Design review: a nanobody against a Dehalococcoidia BRCT domain

The nanobody covers a largely helical surface of a BRCT domain-containing protein from a Dehalococcoidia bacterium. The patch spans a short loop, the charged helix that follows it, and the C-terminal helix, where leucines lie among charged side chains.

Target sequence: MAEKVETEKLPLAGKEFVITGRLESLSRQEAEEKIKALGGTAKDNVTKKTTYLVRGADPGGTKLVKAQELGTPQIDEKELLRILEGKS

Starting nanobody: QVQLQESGGGLVQAGGSLRLSCAASGSISSILVDGWYRQAPGKQRELLASIYSRGVTRYADSVKDRFTISRDNAKNTVYLQINSLKPEDTAVYYCNSDIRTPSRGLVSYWGQGTQVTVSS

Residues are numbered sequentially along each chain, not by an antibody scheme. All structures and binding outcomes here come from computational prediction rather than measurement.

At the start, the binder's CDR2 reaches from target Ser25, Leu26 and Ser27 to Leu81 and Glu85, with nearby framework residues also touching Glu85. CDR1 and CDR3 meet the helix carrying target Glu30, Glu33, Lys34 and Ala37. Each mutant is compared with its parent, the best design up to that point.

Mutant 1. If Tyr52→Leu is made in CDR2, the binder is predicted to bind far worse. The parent's tyrosine rests against target Leu81 and hydrogen-bonds to Glu85, whereas the mutant has no reliable placement on the target. Leucine has neither a ring nor a hydrogen-bond donor in its side chain, and this site may need both.

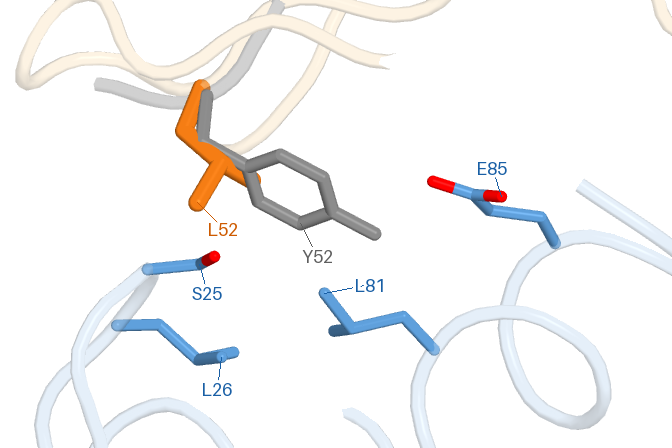
Tyr52→Leu laid onto the parent's pose beside target Leu81 and Glu85, with the old side chain gray, the new one orange and target residues blue. Only one of the repeated predictions is pictured each time, with dashes for its possible hydrogen bonds; the description keeps to bonds found in a majority of the models.

Mutant 2. With Leu32→Met in CDR1, engagement with the target is expected to fade. Leucine lies against target Glu30 and Lys34, but methionine touches Ser25 in a different binding arrangement. The flexible, unbranched side chain may seat less well against the helix.

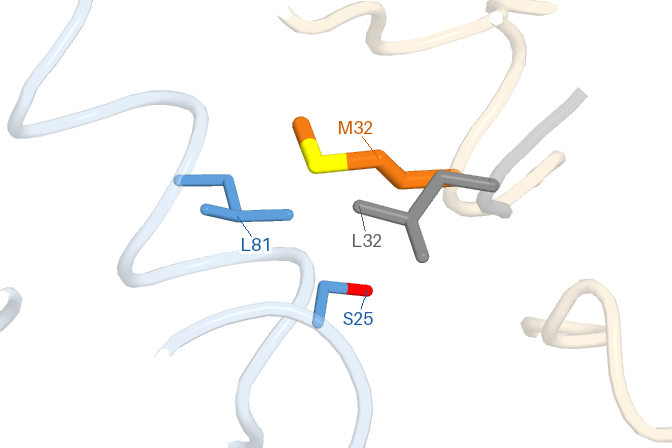
Leu32→Met near target Ser25 and Leu81, with the parent laid onto the new pose.

Mutant 3. The predicted effect of Ser50→Tyr in CDR2 is strongly unfavorable. Serine donates a hydrogen bond to target Glu85, and with tyrosine the complex cannot be modelled convincingly. The hydroxyl now sits at the end of a bulky ring, which probably crowds the C-terminal helix.

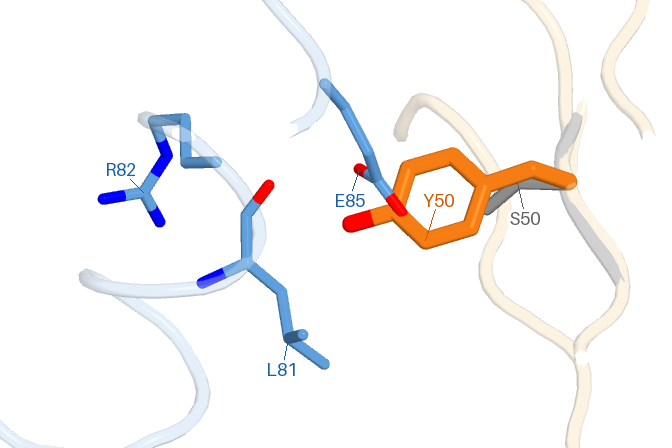
Ser50→Tyr laid onto the parent's pose near target Leu81, Arg82 and Glu85.

Mutant 4. Tyr52→Trp pushes predicted binding sharply upward. Tryptophan keeps the Leu81 contact and the Glu85 hydrogen bond on the target, and also packs against Ser25, Leu26, Leu84 and Glu85. Its broad indole appears to cover the leucine patch more fully while still offering a donor. Nearby, binder Ser53 gains a hydrogen bond to target Glu30, and binder Arg54 gains bonds to the backbone of target Leu23 and Ser25. Binder Leu106 loses touch with target Ala37. This mutant becomes the parent.

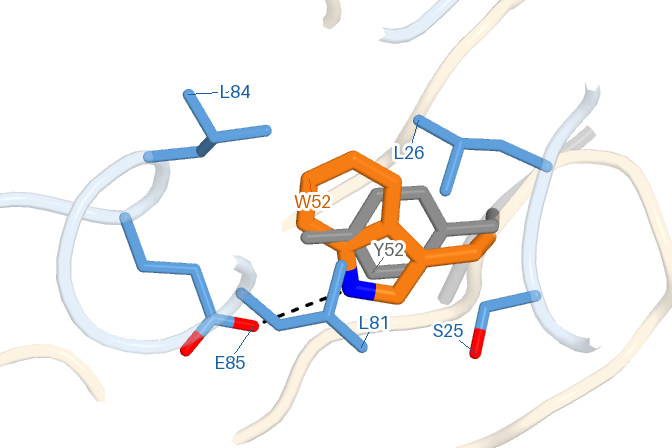
Tyr52→Trp among target Ser25, Leu26, Leu81, Leu84 and Glu85.

Mutant 5. Consider Arg58→Asn in CDR2, which is predicted to hurt binding badly. Arginine lies along target Leu81 and Glu85 and forms a salt bridge with the latter. The short, neutral asparagine instead meets target Leu10 as the binder shifts. Binder Arg54 also loses its bonds to the backbone of target Ser25 and Leu26, and binder Leu106 leaves target Lys34, suggesting that Arg58 helps position the whole interface.

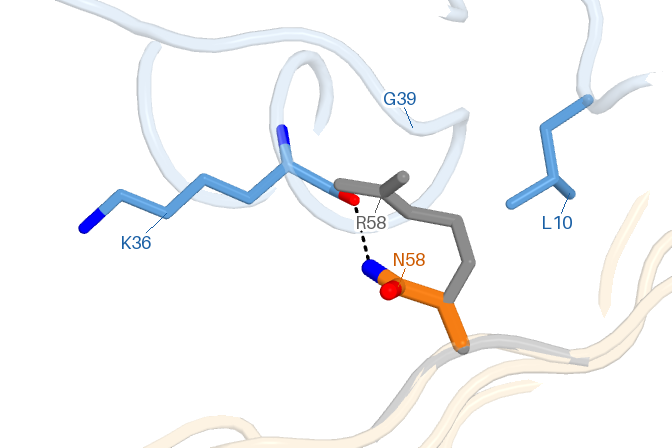
Arg58→Asn near target Leu10, Lys36 and Gly39, with the parent laid onto the new pose.

Mutant 6. If Arg54→Trp is made in CDR2, the binder is expected to bind much more weakly. Arg54 hydrogen-bonds to the target backbone at Leu23, Ser25 and Leu26 and packs along Ser25 to Ser27. Tryptophan ends up in another pose, bonded to the backbone of target Pro11 and against Leu12 and Lys15. A rigid ring probably cannot reproduce arginine's fit to the loop's exposed backbone.

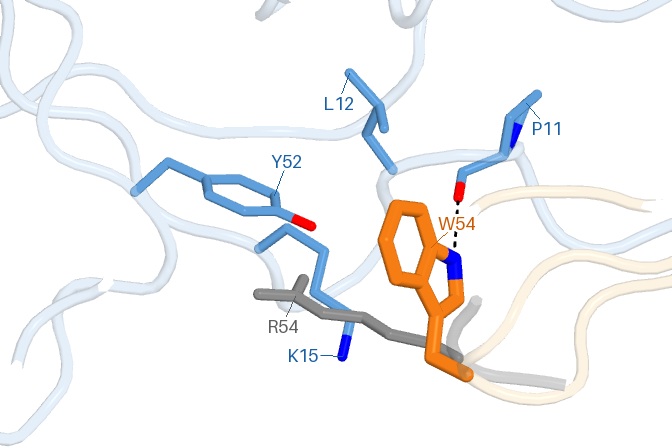
Arg54→Trp near the target's Pro11, Leu12, Lys15 and Tyr52, with the parent laid onto the new pose.

Mutant 7. With Asp98→Val in CDR3, predicted engagement falls steeply. Aspartate contacts target Lys34 and forms a salt bridge with it, while the valine mutant finds no dependable pose. Leaving the lysine without its acidic partner is the likely cost.

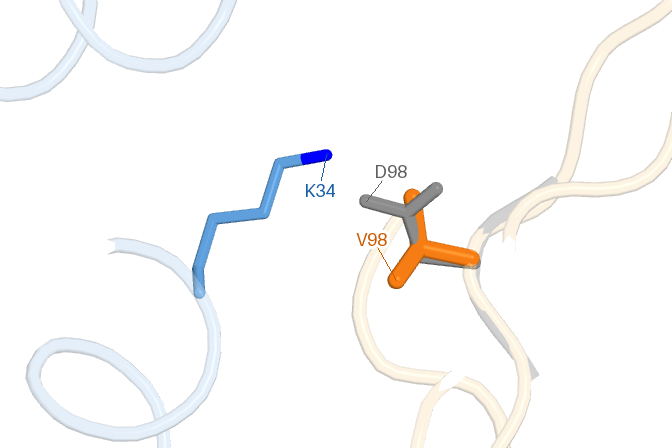
Asp98→Val laid onto the parent's pose beside target Lys34.

Mutant 8. The computed effect of Ser50→Val is about neutral. The hydrogen bond to target Glu85 disappears, valine makes no consistent target contact, and the binder adopts a different pose. The contacts do not explain the unchanged outcome, although a small residue is evidently easier to accommodate here than tyrosine. The parent keeps Ser50.

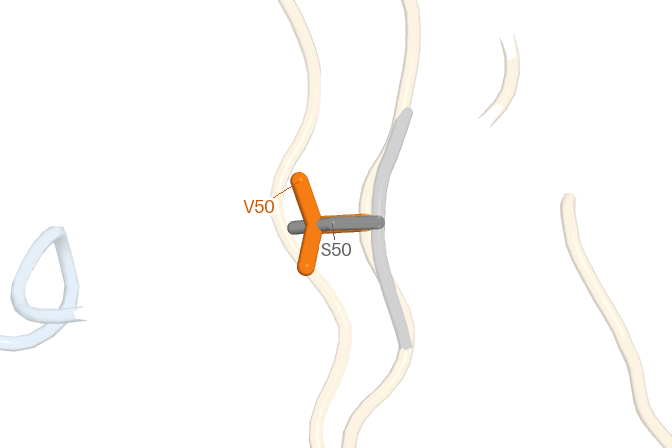
Ser50→Val with the parent laid onto the new pose and no target residue near enough to draw.

Mutant 9. Arg58→Ser drives predicted binding far downward. The salt bridge to target Glu85 and the packing on Leu81 and Glu85 give way to no lasting contact. Like asparagine, serine seems to lack the reach and charge that this position uses.

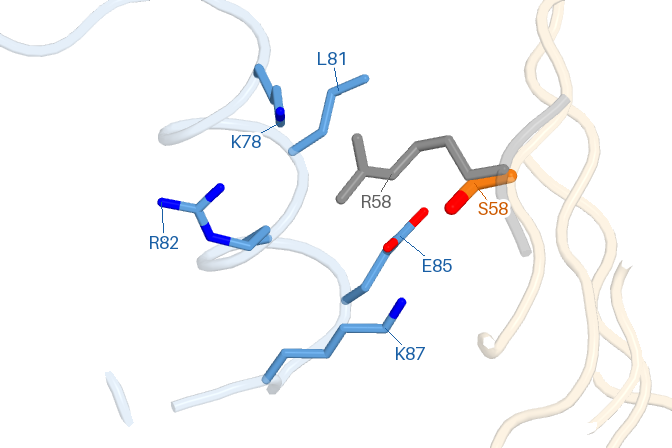
Arg58→Ser facing target Lys78, Leu81, Arg82 and Glu85.

Mutant 10. Consider Leu32→Phe, which leaves predicted binding essentially unchanged. In this parent, leucine touches target Leu26, Glu30 and Lys34, whereas phenylalanine touches Glu30 and Glu33. Binder Trp52 picks up target Lys34 and binder Arg54 picks up target Glu24. However, Arg54 loses its bond to the target Leu26 backbone, and binder Asp98 no longer packs against target Lys34. Gains and losses may cancel, and the parent stands.

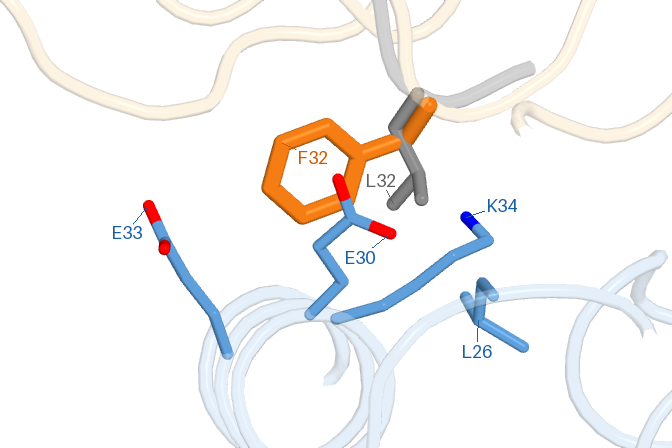
Leu32→Phe beside target Leu26, Glu30, Glu33 and Lys34.

Mutant 11. If Val56→Thr is made in CDR2, the binder is predicted to bind better. Valine only packs against target Ser25, and threonine keeps that contact while adding a hydrogen bond to it. Exchanging a methyl for a hydroxyl preserves the shape and plausibly suits this polar loop. Thr56 is carried forward with Trp52.

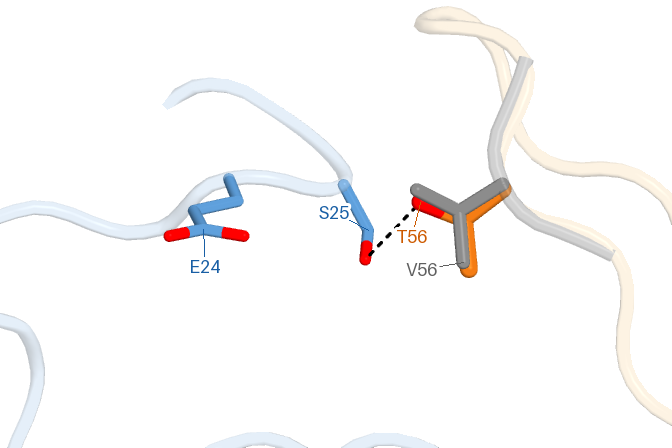
Val56→Thr beside target Glu24 and Ser25.

Mutant 12. With Leu32→Ile, engagement is expected to strengthen. Leucine's contacts with target Leu26, Glu30 and Lys34 narrow to Glu30 alone, so added contact does not explain the gain. Moving the branch closer to the backbone might favor a better CDR1 conformation. Ile32 joins Trp52 and Thr56 in the new parent.

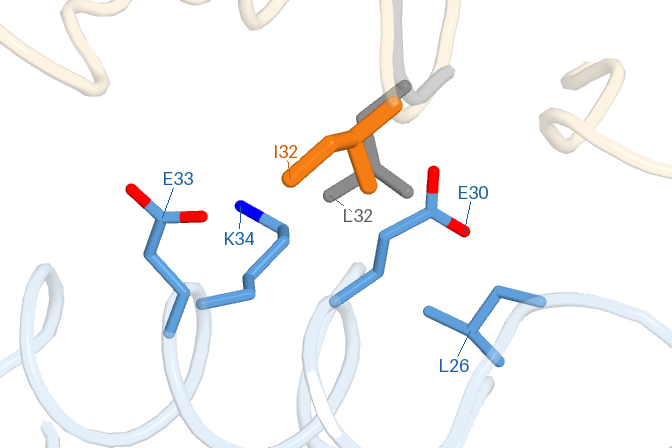
Leu32→Ile beside target Leu26, Glu30, Glu33 and Lys34.

Mutant 13. The predicted effect of Arg100→Phe in CDR3 is severely unfavorable. Arginine forms a salt bridge with target Glu33, and the phenylalanine mutant cannot be placed with confidence. A nonpolar ring is presumably a poor partner for that carboxylate.

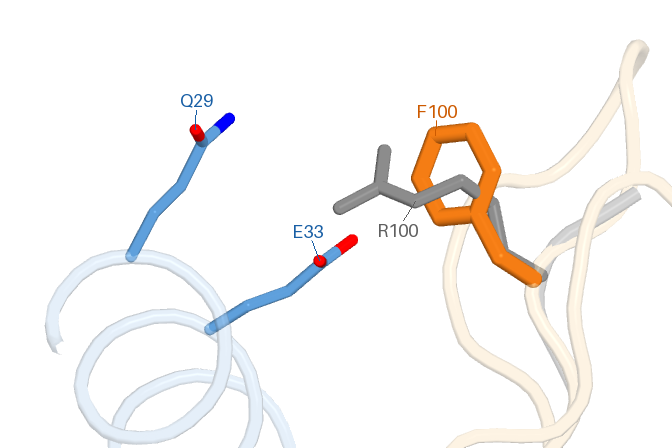
Arg100→Phe laid onto the parent's pose near target Gln29 and Glu33.

Mutant 14. Leu106→Arg in CDR3 pushes predicted binding downward. Leucine rests on target Glu33 and Lys34. In a different pose, arginine forms salt bridges with target Glu32 and Asp44, packs on Ala42 and Asp44, and makes a backbone hydrogen bond with Lys43, but also approaches the like-charged Lys36. These new pairings apparently do not make up for leaving the original arrangement.

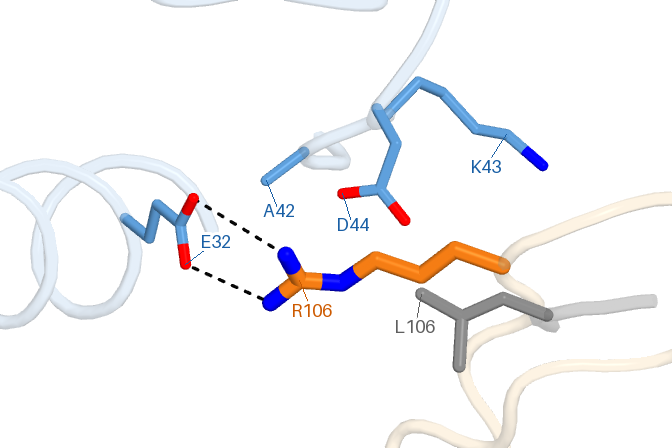
Leu106→Arg near target Glu32, Ala42, Lys43 and Asp44, with the parent laid onto the new pose.

Mutant 15. Consider Ile32→Val, which is predicted to weaken binding greatly. Isoleucine touches target Glu30, but with valine no credible complex emerges. Valine shares isoleucine's branch point, so branching alone is not enough. The extra carbon may be needed to reach the helix, though the contacts hardly account for so large a drop.

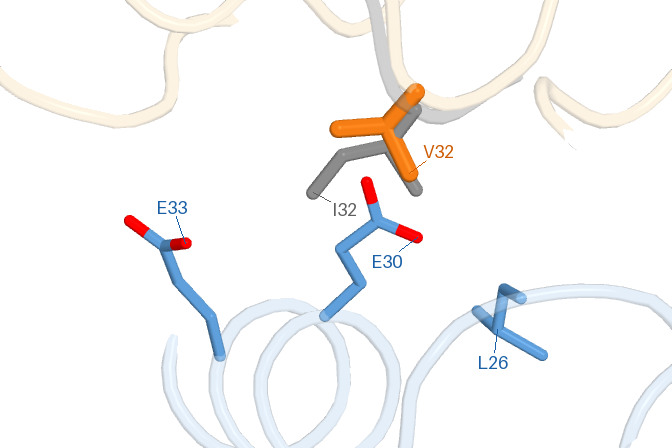
Ile32→Val laid onto the parent's pose near target Leu26, Glu30 and Glu33.

Mutant 16. If Ser50→Tyr is made in the current parent, the binder is predicted to bind far worse. As in mutant 3, a serine hydrogen-bonded to target Glu85 is replaced and no trustworthy pose remains. The substitutions adopted since then appear to make no more room for the ring.

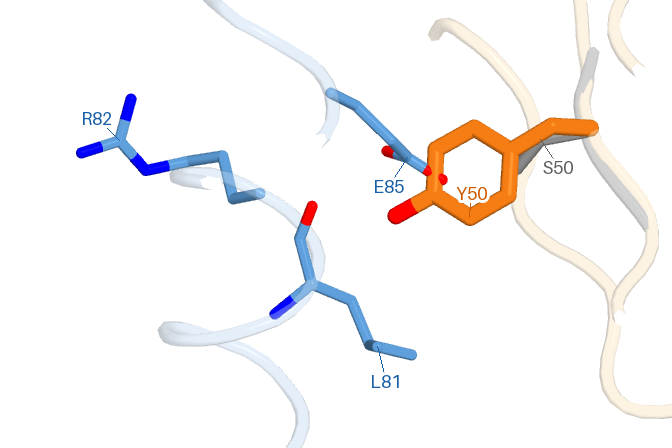
Ser50→Tyr laid onto the current parent's pose near target Leu81, Arg82 and Glu85.

Mutant 17. With Ile32→Arg, modelled engagement drops sharply. Isoleucine's contact with target Glu30 gives way to an uncertain placement of the binder. Although target Glu30 and Glu33 might seem to invite a positive charge, this position seems to need a hydrophobic side chain of a particular size and shape.

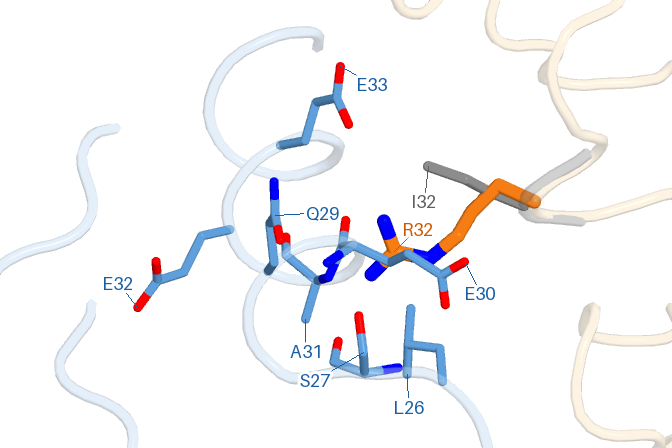
Ile32→Arg laid onto the parent's pose near target Leu26, Gln29, Glu30 and Glu33.

Mutant 18. The computed effect of Arg58→Val is unfavorable. The salt bridge is gone, and valine only grazes target Leu81 and Glu85. The loss is milder than with asparagine or serine, perhaps because a little nonpolar contact survives, although those mutants have an earlier parent.

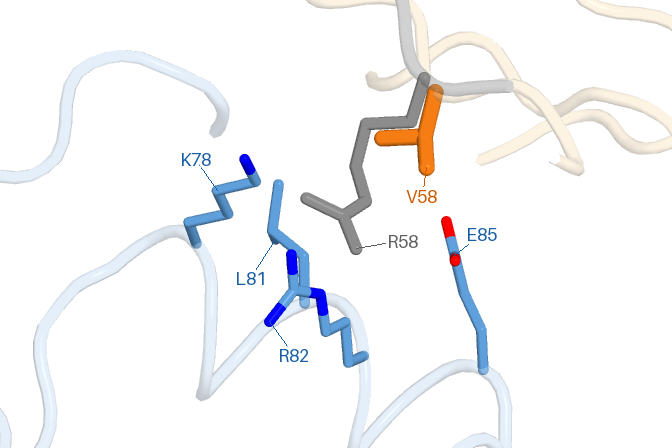
Arg58→Val facing target Lys78, Leu81, Arg82 and Glu85.

Mutant 19. Asp98→Tyr sends predicted binding steeply downward. The aspartate paired with target Lys34 is removed, and the binder has no well-defined position. Valine and tyrosine differ greatly in size yet fare alike, which points to the missing negative charge.

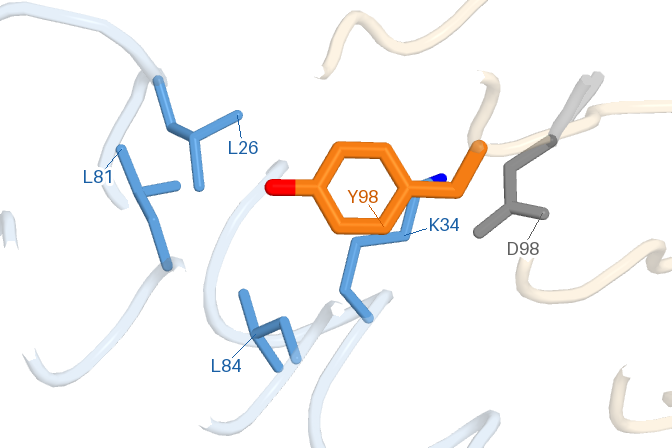
Asp98→Tyr laid onto the parent's pose near target Leu26, Lys34, Leu81 and Leu84.

The best design is mutant 12, which carries Leu32→Ile, Tyr52→Trp and Val56→Thr. It is predicted to bind far better than the starting nanobody, and its interface is modelled with confidence.

Final nanobody: QVQLQESGGGLVQAGGSLRLSCAASGSISSIIVDGWYRQAPGKQRELLASIWSRGTTRYADSVKDRFTISRDNAKNTVYLQINSLKPEDTAVYYCNSDIRTPSRGLVSYWGQGTQVTVSS

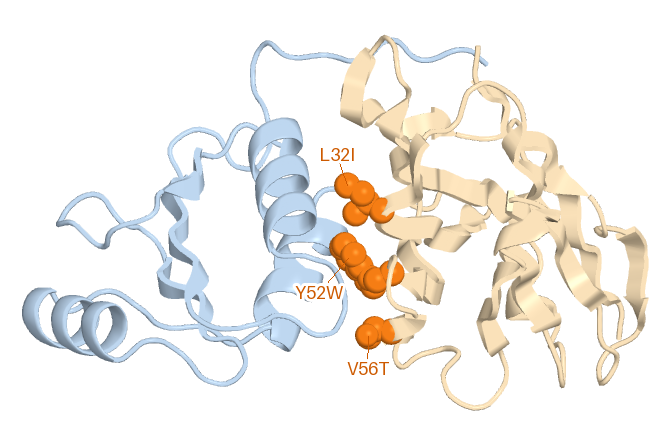
The whole final complex, with the target pale blue, the binder pale orange and the side chains that differ from the start as orange spheres.

On this target, the predictions favor an interface centered on CDR2. Binder position 52 does best with a large aromatic donor, tryptophan, covering target Leu26, Leu81 and Leu84 while bonding to Glu85. That glutamate also pairs with the long, positive binder Arg58 and accepts a hydrogen bond from the small binder Ser50. At the target loop, the favored binder residues are Arg54, which bonds to the backbone, and Thr56, which offers Ser25 a hydroxyl.

Along the charged helix, the predictions favor complementary charges in CDR3, with binder Asp98 opposite target Lys34 and binder Arg100 opposite target Glu33. Binder Leu106 supplies nonpolar packing beside them. Binder position 32 prefers isoleucine against target Glu30, with leucine and phenylalanine the closest alternatives.

The predictions argue against uncharged replacements at binder positions 58, 98 and 100, bulky rings at 50 and 54, leucine at 52, arginine at 32 and 106, and methionine or valine at 32. The favored substitutions all refine the fit at the existing site, and none of those that move the binder improves predicted binding.